# Editing a nanobody against a winged helix protein

The target is a winged helix DNA-binding domain-containing protein from Alphaproteobacteria.

Target sequence: MVSDMTEEQPDRIIHQPVRTRIMAALFPLDPGAMLEFRDLKILTGASDGNLGGHITALEKARYIEVIKDFKAKRPRTRLMLSAEGRKAFDAYRTFLRALLDDGG

Starting nanobody, numbered sequentially along the chain: DVQLQESGGGLVQAGGSLRLSCAASGSIRRFLYLGWWRQAPGKEREFVARIITNRRTELADSVKGRFTISIDSAENTLALQMNRLKPEDTAVYYCFATSLFDYWGQGTQVTVSS

The predicted pose of the binder on its target:
């Protein structure tokens, strides 16, 4: 039984410009490696509030883990890609690649 | 579609310096970030350096204080300045860039003689 590629939908959690960039930035990192919130602001160009909302959505989907702590008494937020998020983003990219190639 | 080409590798004596460059087929600004990885014979590919923006770089602990990563906007290239080279820096060095997908160069050999 063969799944019809044209009936599949992109992952609705990932398929948003800011969330796609967050996932893309984390994906090449080694397991357990993290990016800071300030890095993601630069990479996405999003405002603090907008970025925060997208991070929350990804965290609720269990695609990322968010670690909040302190460095030199300043708040620090770091993000890492979860195993589930890695699988989801790989699938998302595969779907997009097939769609762009008209996979046939 | 995206092509990355390294240059600047070669043979150098321990303590010497070498500058690697990576040219991209399109604007380097379209990538989320760029970096350098290396692979020594019989070992797995390992992280060396990444650059997120002109003011946000990260280096592997083994090369901190010796290597510097930068973007040359005028040349549209990524660079890795390697100083005080050691024999253990001997490896094939790969240019890396990412956006939605990951892109790798062909690699350039760096050999540090004792």
């Amino acid at each position: 039984m063969v799944s019809d590629m044209t009936e599949e939908q992109p992952d609705r959690i990932i398929h948003q410009p800011v969330r796609t960039r967050i996932m893309a930035a984390l994906f090449p990192l080694d397991p357990g490696a993290m990016l800071e919130f300030r890095d993601l602001k630069i990479l996405t160009g999003a405002s603090d509030g907008n970025l925060g909302g997208h991070i929350t959505a990804l965290e609720k989907a269990r695609y990322i883990e968010v670690i909040k702590d302190f460095k030199a008494k300043r708040p620090r937020t770091r993000l890492m890609l979860s195993a589930e998020g890695r699988k989801a983003f790989d699938a998302y990219r595969t779907f997009l690649r097939a769609l762009l190639d008209d996979g046939g | 579609d995206v092509q990355l080409q390294e240059s600047g590798g070669g043979l150098v004596q321990a303590g010497g310096s070498l500058r690697l460059s990576c040219a991209a087929s399109g604007s380097i600004r379209r990538f989320l970030y760029l970096g350098w990885w290396r692979q020594a014979p019989g070992k797995e590919r390992e992280f060396v350096a990444r650059i997120i923006t002109n003011r946000r770089t990260e280096l592997a602990d083994s090369v901190k204080g010796r290597f510097t990563i930068s973007i040359d906007s005028a040349e549209n290239t990524l660079a890795l300045q390697m100083n005080r080279l050691k024999p253990e820096d001997t490896a094939v060095y790969y240019c890396f860039a990412t956006s939605l997908f990951d892109y790798w160069g062909q690699g350039t050999q760096v050999t540090v003689s004792s």

All structures and binding effects described here are computed, not measured.

## Candidate 1

R56E + F96W + D102W, in CDR2 and CDR3, is predicted to diminish binding. The nanobody's R56 forms salt bridges with the target's E36 and D39, whereas glutamate makes no steady contact. W96 still rests on target P28, and W102 gains packing on F27 and P28. Offering an acid to an acidic patch is a plausible cost, though these edits cannot be separated. The starting design stays.

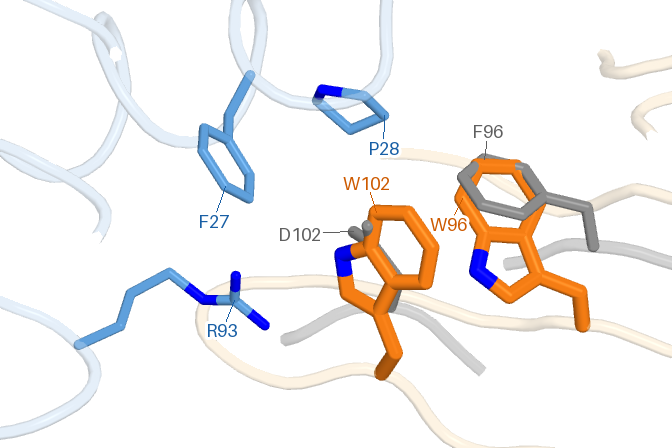
D102W and F96W near target F27, P28 and R93, with old side chains gray, new ones orange and target residues blue. Throughout, dashed lines are the polar contacts of just the one model drawn; only those that persist from model to model count as bonds in the text.

## Candidate 2

With T53L + F101Y, predicted binding is sharply reduced, and no reliable bound arrangement emerges. In the starting design, T53 in CDR2 lies against target I42, and F101 in CDR3 against target R93 and R97. Leucine adds bulk, while tyrosine adds a hydroxyl that needs water or a partner. Either could be responsible, and neither is kept.

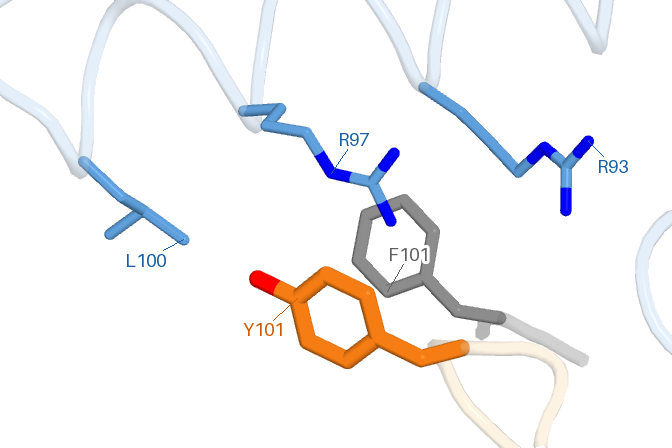
F101Y beside target R93, R97 and L100, with the variant laid onto the earlier design's pose.

## Candidate 3

For T53A + L100G, the predicted effect is strongly negative, and the model cannot place the nanobody with confidence. The nanobody's L100, in CDR3, normally packs against target F89 and L96. Glycine removes that hydrophobic side chain and loosens the backbone, a likely cost, although alanine also trims the residue facing target I42. The starting design stands.

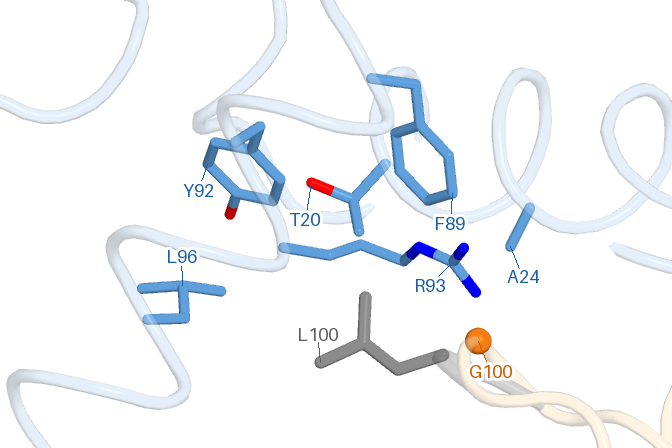
L100G near target T20, A24, F89, Y92, R93 and L96, with the variant laid onto the earlier design's pose.

## Candidate 4

R55E, in CDR2, is predicted to boost binding. Neither residue touches the target steadily. Elsewhere, the nanobody's E58 no longer sits near the like charge of target D39, and R56 stops packing on D39 while keeping its salt bridges. Eased repulsion might help, but the contacts give no direct explanation. This becomes the best design so far.

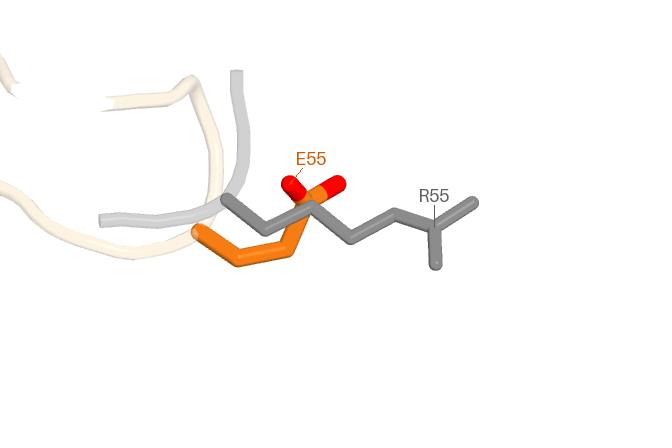
R55E, with no target residue close enough to be drawn.

## Candidate 5

R56K is predicted to diminish binding greatly. In this CDR2 position, arginine pairs with target E36 and D39 and packs against R38. Lysine keeps only the D39 salt bridge, and the nanobody's I52 also slips off target I42. Positive charge alone seems insufficient, perhaps because arginine's longer reach and flat tip allow contacts that lysine cannot match. R56 stays.

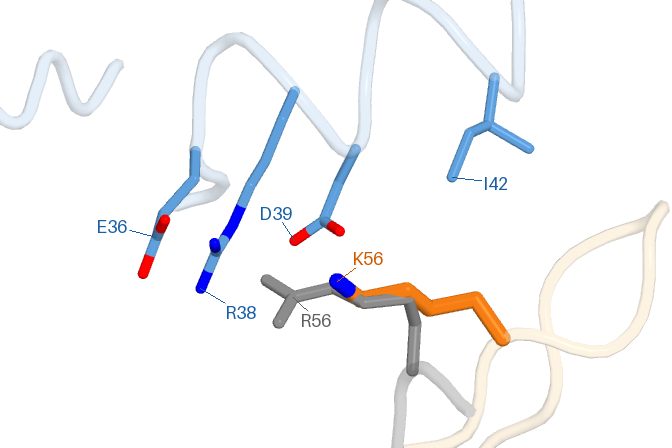
R56K among target E36, R38, D39 and I42.

## Candidate 6

L32I + R56G + D102T changes all three CDRs, and predicted binding is greatly reduced. No dependable pose is found. In the best design so far, L32 lies on target A24, A25 and L43, where isoleucine's branching nearer the backbone might fit differently. Glycine cannot make R56's salt bridges, while D102 has little contact to lose. The cause is unresolved, and the set is dropped.

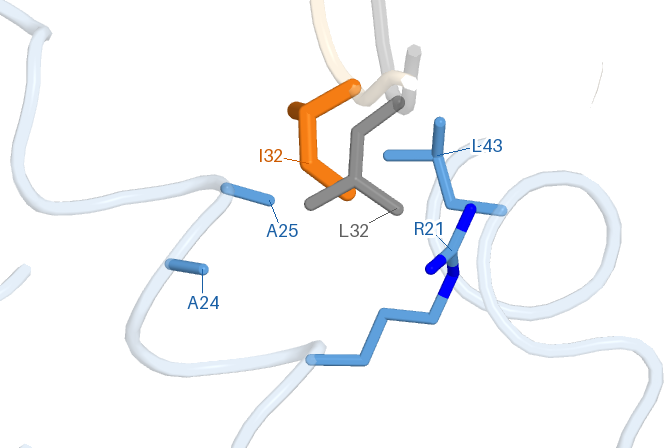
L32I beside target R21, A24, A25 and L43.

## Candidate 7

The predicted effect of T53S + R56H + F96W is negative. In CDR2, serine loses T53's faint touch on target I42. Histidine packs on I42 but forms neither of arginine's salt bridges, as suits a shorter, mostly neutral residue. W96 keeps CDR3 on target P28, although the nanobody's T98 lets go of it. Lost charge pairing may contribute, and nothing is carried forward.

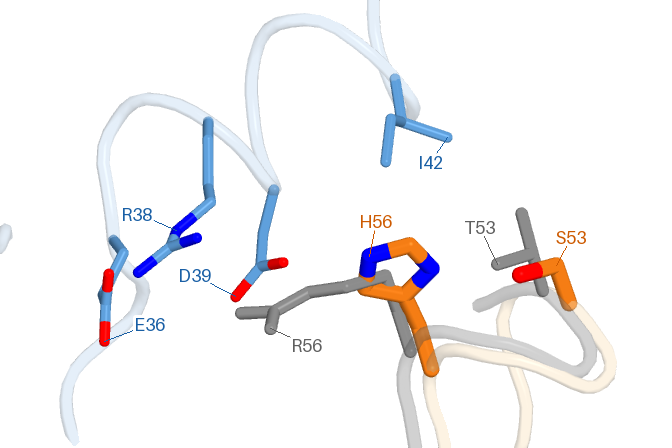
R56H and T53S near target E36, R38, D39 and I42.

## Candidate 8

T53G alone is predicted to diminish binding substantially. Threonine only grazes target I42, and glycine grazes I42 and L43, so local contacts explain little. Elsewhere in CDR2, R50 loses its packing on target L29, and R56 its packing on R38. Glycine may let the loop shift, with consequences that depend on the surrounding sequence. The edit is not kept here.

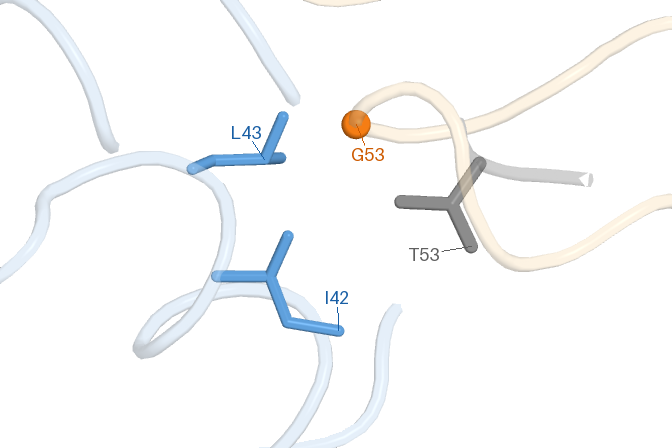
T53G beside target I42 and L43, with the old binder laid onto the new pose.

## Candidate 9

With R50K + S99E + D102H, the predicted effect is strongly negative and the binding geometry uncertain. Before the edits, R50 in CDR2 leans on target L29. In CDR3, S99 just brushes target A24, and D102 brushes F27, P28 and R93. A shorter residue at 50, a new charge near A24 or the lost acid near R93 could each matter. All are discarded.

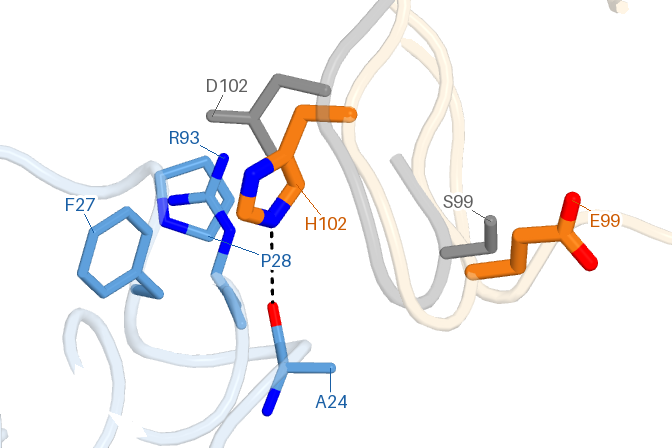
D102H and S99E near target A24, F27, P28 and R93.

## Candidate 10

I52F, in CDR2, leaves predicted binding much reduced. Isoleucine fits against target D39, I42 and L43. Phenylalanine keeps L43 and reaches L35 but gives up D39 and I42, while the nanobody's N54 moves onto I42. Both side chains are hydrophobic, so shape is the likely issue: a broad, rigid ring may suit this helix surface less well than a compact branch. I52 stays.

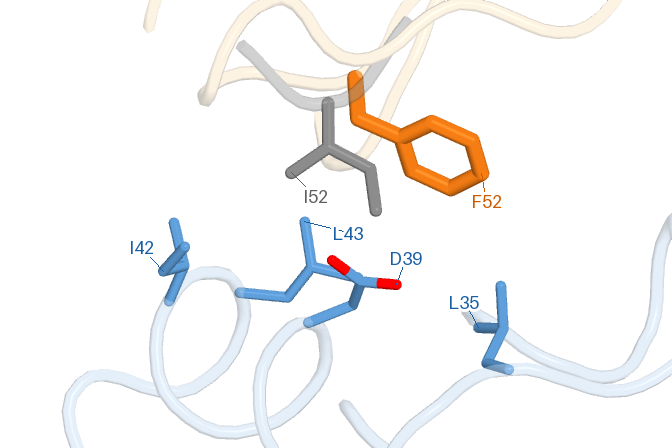
I52F among target L35, D39, I42 and L43.

## Candidate 11

L32G + T98S + F101L is predicted to diminish binding severely, and yields no trustworthy complex. Glycine strips away the CDR1 side chain covering target A24, A25 and L43. In CDR3, serine removes a methyl beside target P28, and leucine replaces the ring lying on R93 and R97. Lost packing is plausible, but no single edit can be blamed. The best design so far is unchanged.

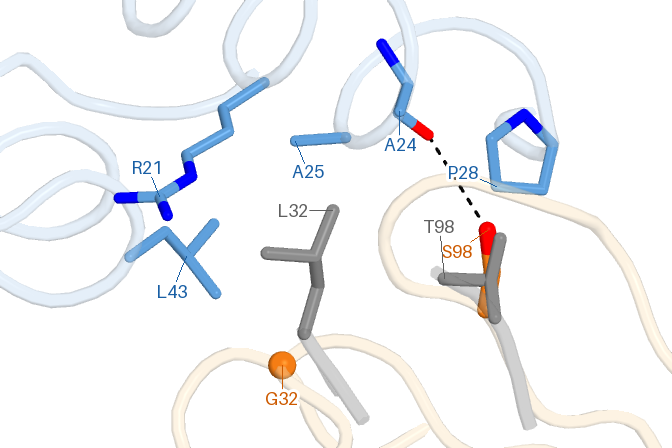
L32G and T98S near target R21, A24, A25, P28 and L43.

## Candidate 12

With Y33L + T98S + D102E, predicted binding is improved. In CDR1, leucine gives up tyrosine's packing and backbone hydrogen bond with target A25 but keeps contact with P28, as does S98 in CDR3. E102, a carbon longer than aspartate, turns a marginal touch into packing on target F27 and a salt bridge with R93.

CDR2 also resettles: I52 trades target I42 for L35, T53 packs on I42 and L43, and R56 releases E36 and R38. The new salt bridge is an appealing explanation, but credit belongs to the combination. All three edits join R55E in the best design so far.

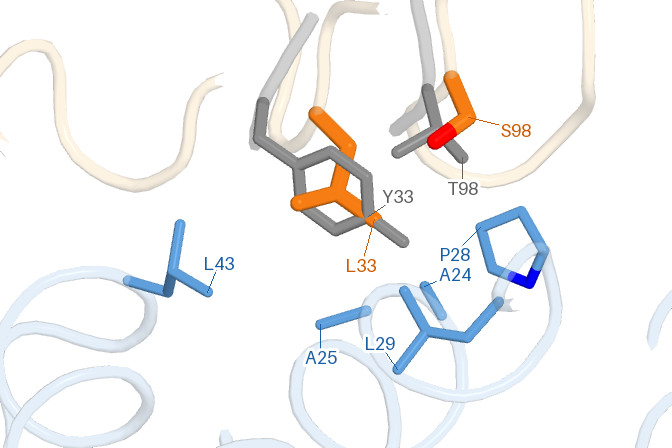
Y33L and T98S near target A24, A25, P28, L29 and L43.

## Candidate 13

F101W leaves predicted binding essentially unchanged. Both rings at this CDR3 position lie against target R93 and R97, whose long side chains and flat charged ends can suit an aromatic face. There seems to be room for the larger ring, but it finds no new partner. F101 is retained.

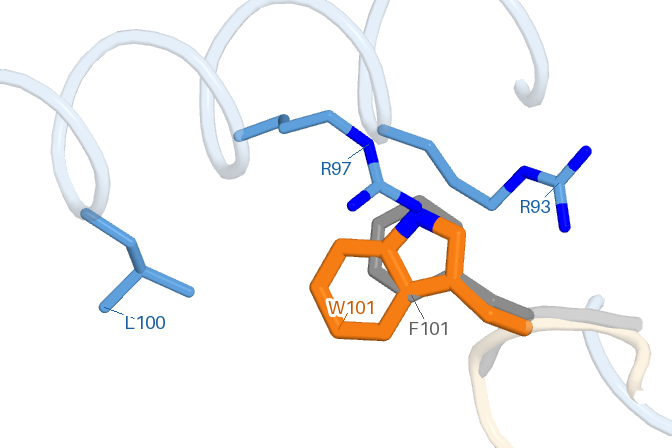
F101W beside target R93, R97 and L100.

## Candidate 14

For T53G + N54Q, both in CDR2, the predicted effect is positive. Glycine reduces threonine's packing on target I42 and L43 to a light touch, and neither residue at 54 makes steady contact. The nanobody's E55, however, now packs on I42, which may reflect a reshaped loop.

T53G was strongly unfavorable in candidate 8. Its effect may depend on Q54, on the edits adopted since, or on both. The pair is carried into the best design so far.

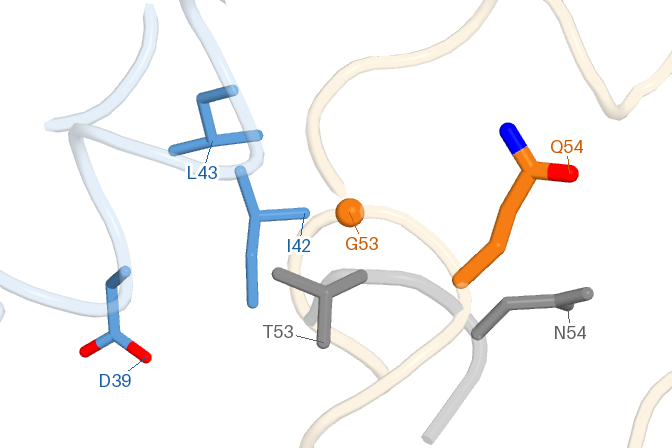
T53G and N54Q near target D39, I42 and L43.

## Candidate 15

F96V + L100Q + F101L, all in CDR3, is predicted to diminish binding markedly. The model finds no convincing placement. The edits remove the rings resting on target P28 and on R93 and R97, and put a polar amide where leucine meets F89 and R93. Together they probably erode the loop's packing, though their separate costs are unknown. None is kept.

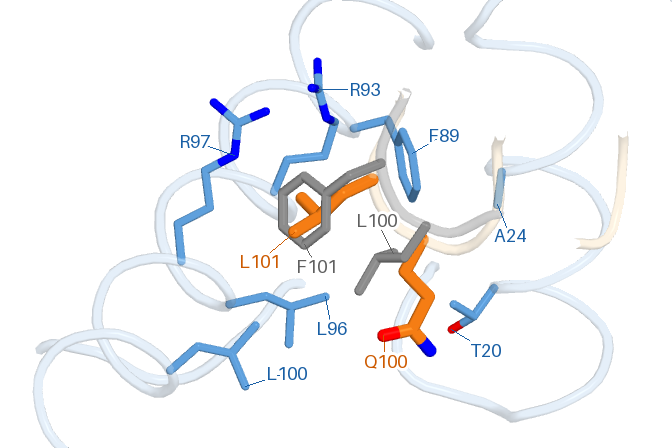
L100Q and F101L near target T20, A24, F89, R93, L96, R97 and L100.

## Candidate 16

Predicted binding is reduced by F96Y + L100I, also in CDR3. Tyrosine loses phenylalanine's contact with target P28. Isoleucine keeps the backbone hydrogen bond and packing with target R93, but exchanges F89 for T20 and L96, while the nanobody's L32 gains target R21. These conservative swaps may cost more at P28 and F89 than the new contacts repay. The nanobody keeps F96 and L100.

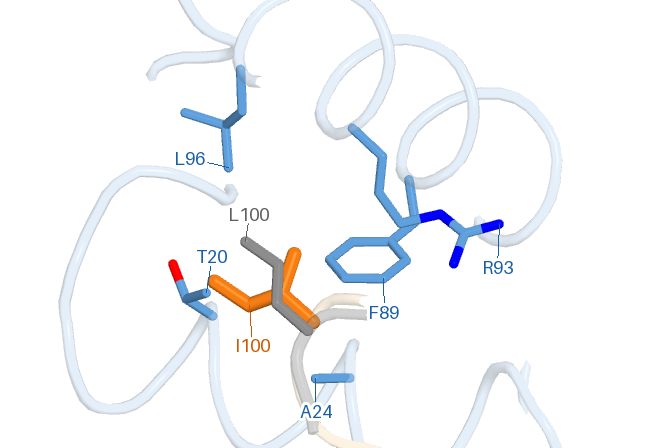
L100I among target T20, A24, F89, R93 and L96.

## Candidate 17

The predicted effect of R50M + I52S + R56Y is strongly negative, with no credible pose to inspect. In the best design so far, R50 forms a salt bridge with target D30, R56 forms one with D39, and I52 packs on L35, D39 and L43. Neutralizing both arginines and making 52 small and polar plausibly removes much of CDR2's grip. The edits are dropped.

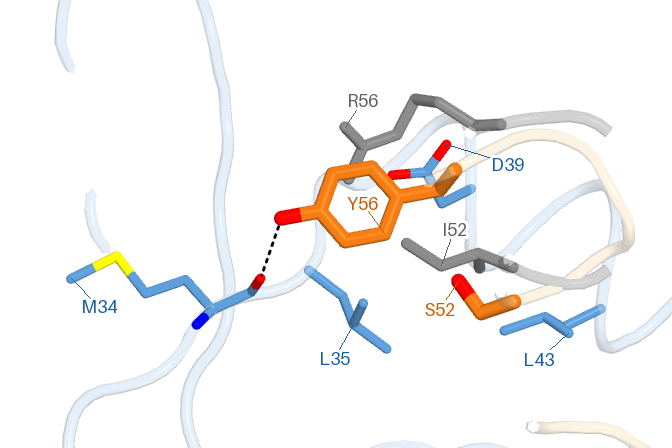
I52S and R56Y near target M34, L35, D39 and L43.

## Candidate 18

G53T + E102D restores two starting residues, and predicted binding is greatly reduced. In CDR2, threonine regains packing on target I42 and L43, but E55 leaves I42 and I52 leaves L43. In CDR3, aspartate keeps target F27 and the R93 salt bridge but loses P28. The salt bridge alone therefore seems insufficient. Loop fit or glutamate's reach may matter, though the contacts explain the size of the drop poorly. G53 and E102 stay.

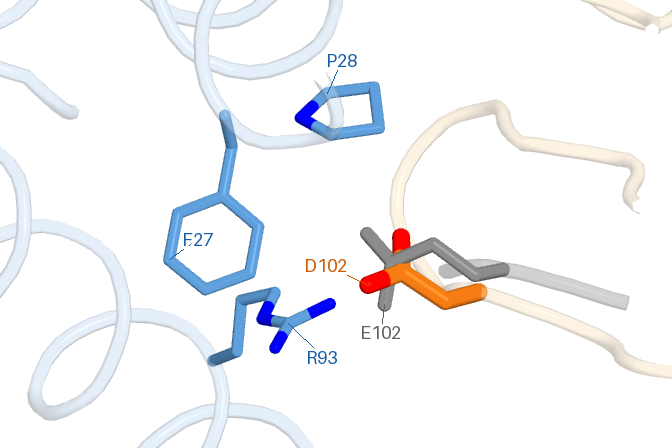
E102D beside target F27, P28 and R93.

## Candidate 19

With S99K, in CDR3, predicted binding is about the same. Serine scarcely reaches target A24, while lysine brings its positive charge near target R21. A flexible side chain may accommodate that mild repulsion, but it gains no favorable contact. S99 is retained.

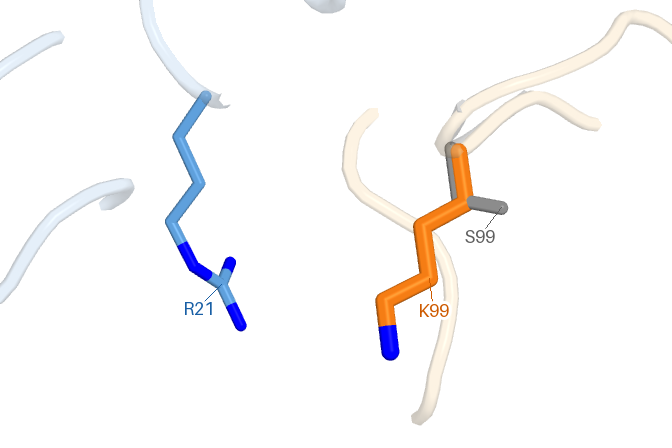
S99K near target R21.

## The best design and what the target wants

The overall best is candidate 14, carrying Y33L + T53G + N54Q + R55E + T98S + D102E. Its interface is modelled with confidence, and its predicted binding is far better than that of the starting design.

Final sequence: DVQLQESGGGLVQAGGSLRLSCAASGSIRRFLLLGWWRQAPGKEREFVARIIGQERTELADSVKGRFTISIDSAENTLALQMNRLKPEDTAVYYCFASSLFEYWGQGTQVTVSS

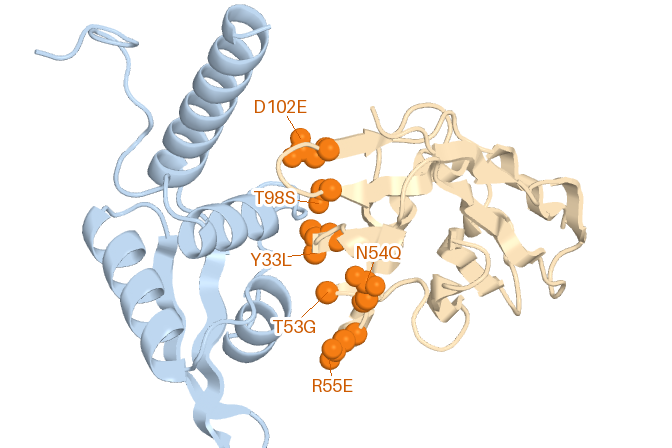
The whole final complex, with the target pale blue, the nanobody pale orange and side chains that differ from the start as orange spheres.

The predictions favor hydrophobic side chains of suitable shape across the target's helices and the loop around P28. The nanobody's L32 covers target A24, A25 and L43, while L33 and F96 meet P28, and I52 fits against L35, D39 and L43. In CDR3, the nanobody's L100 packs on target F89 and R93 and hydrogen-bonds to R93 through its backbone. Position 101 accepts phenylalanine or tryptophan against target R93 and R97.

They also favor long, complementary charged residues: R50 for target D30, R56 for target D39, and E102 for target R93. Framework residues W37 and F47 add packing on target D30. Within CDR2, glutamate is preferred to arginine at 55, and G53 is favored in the context of Q54 and the other retained edits.

The clearest changes to avoid are lysine at 56 and phenylalanine at 52, each predicted to be very costly alone. Shrinking the nanobody's L32 or L100 to glycine, or replacing F101 with leucine, also looks risky, although that evidence comes only from combined edits.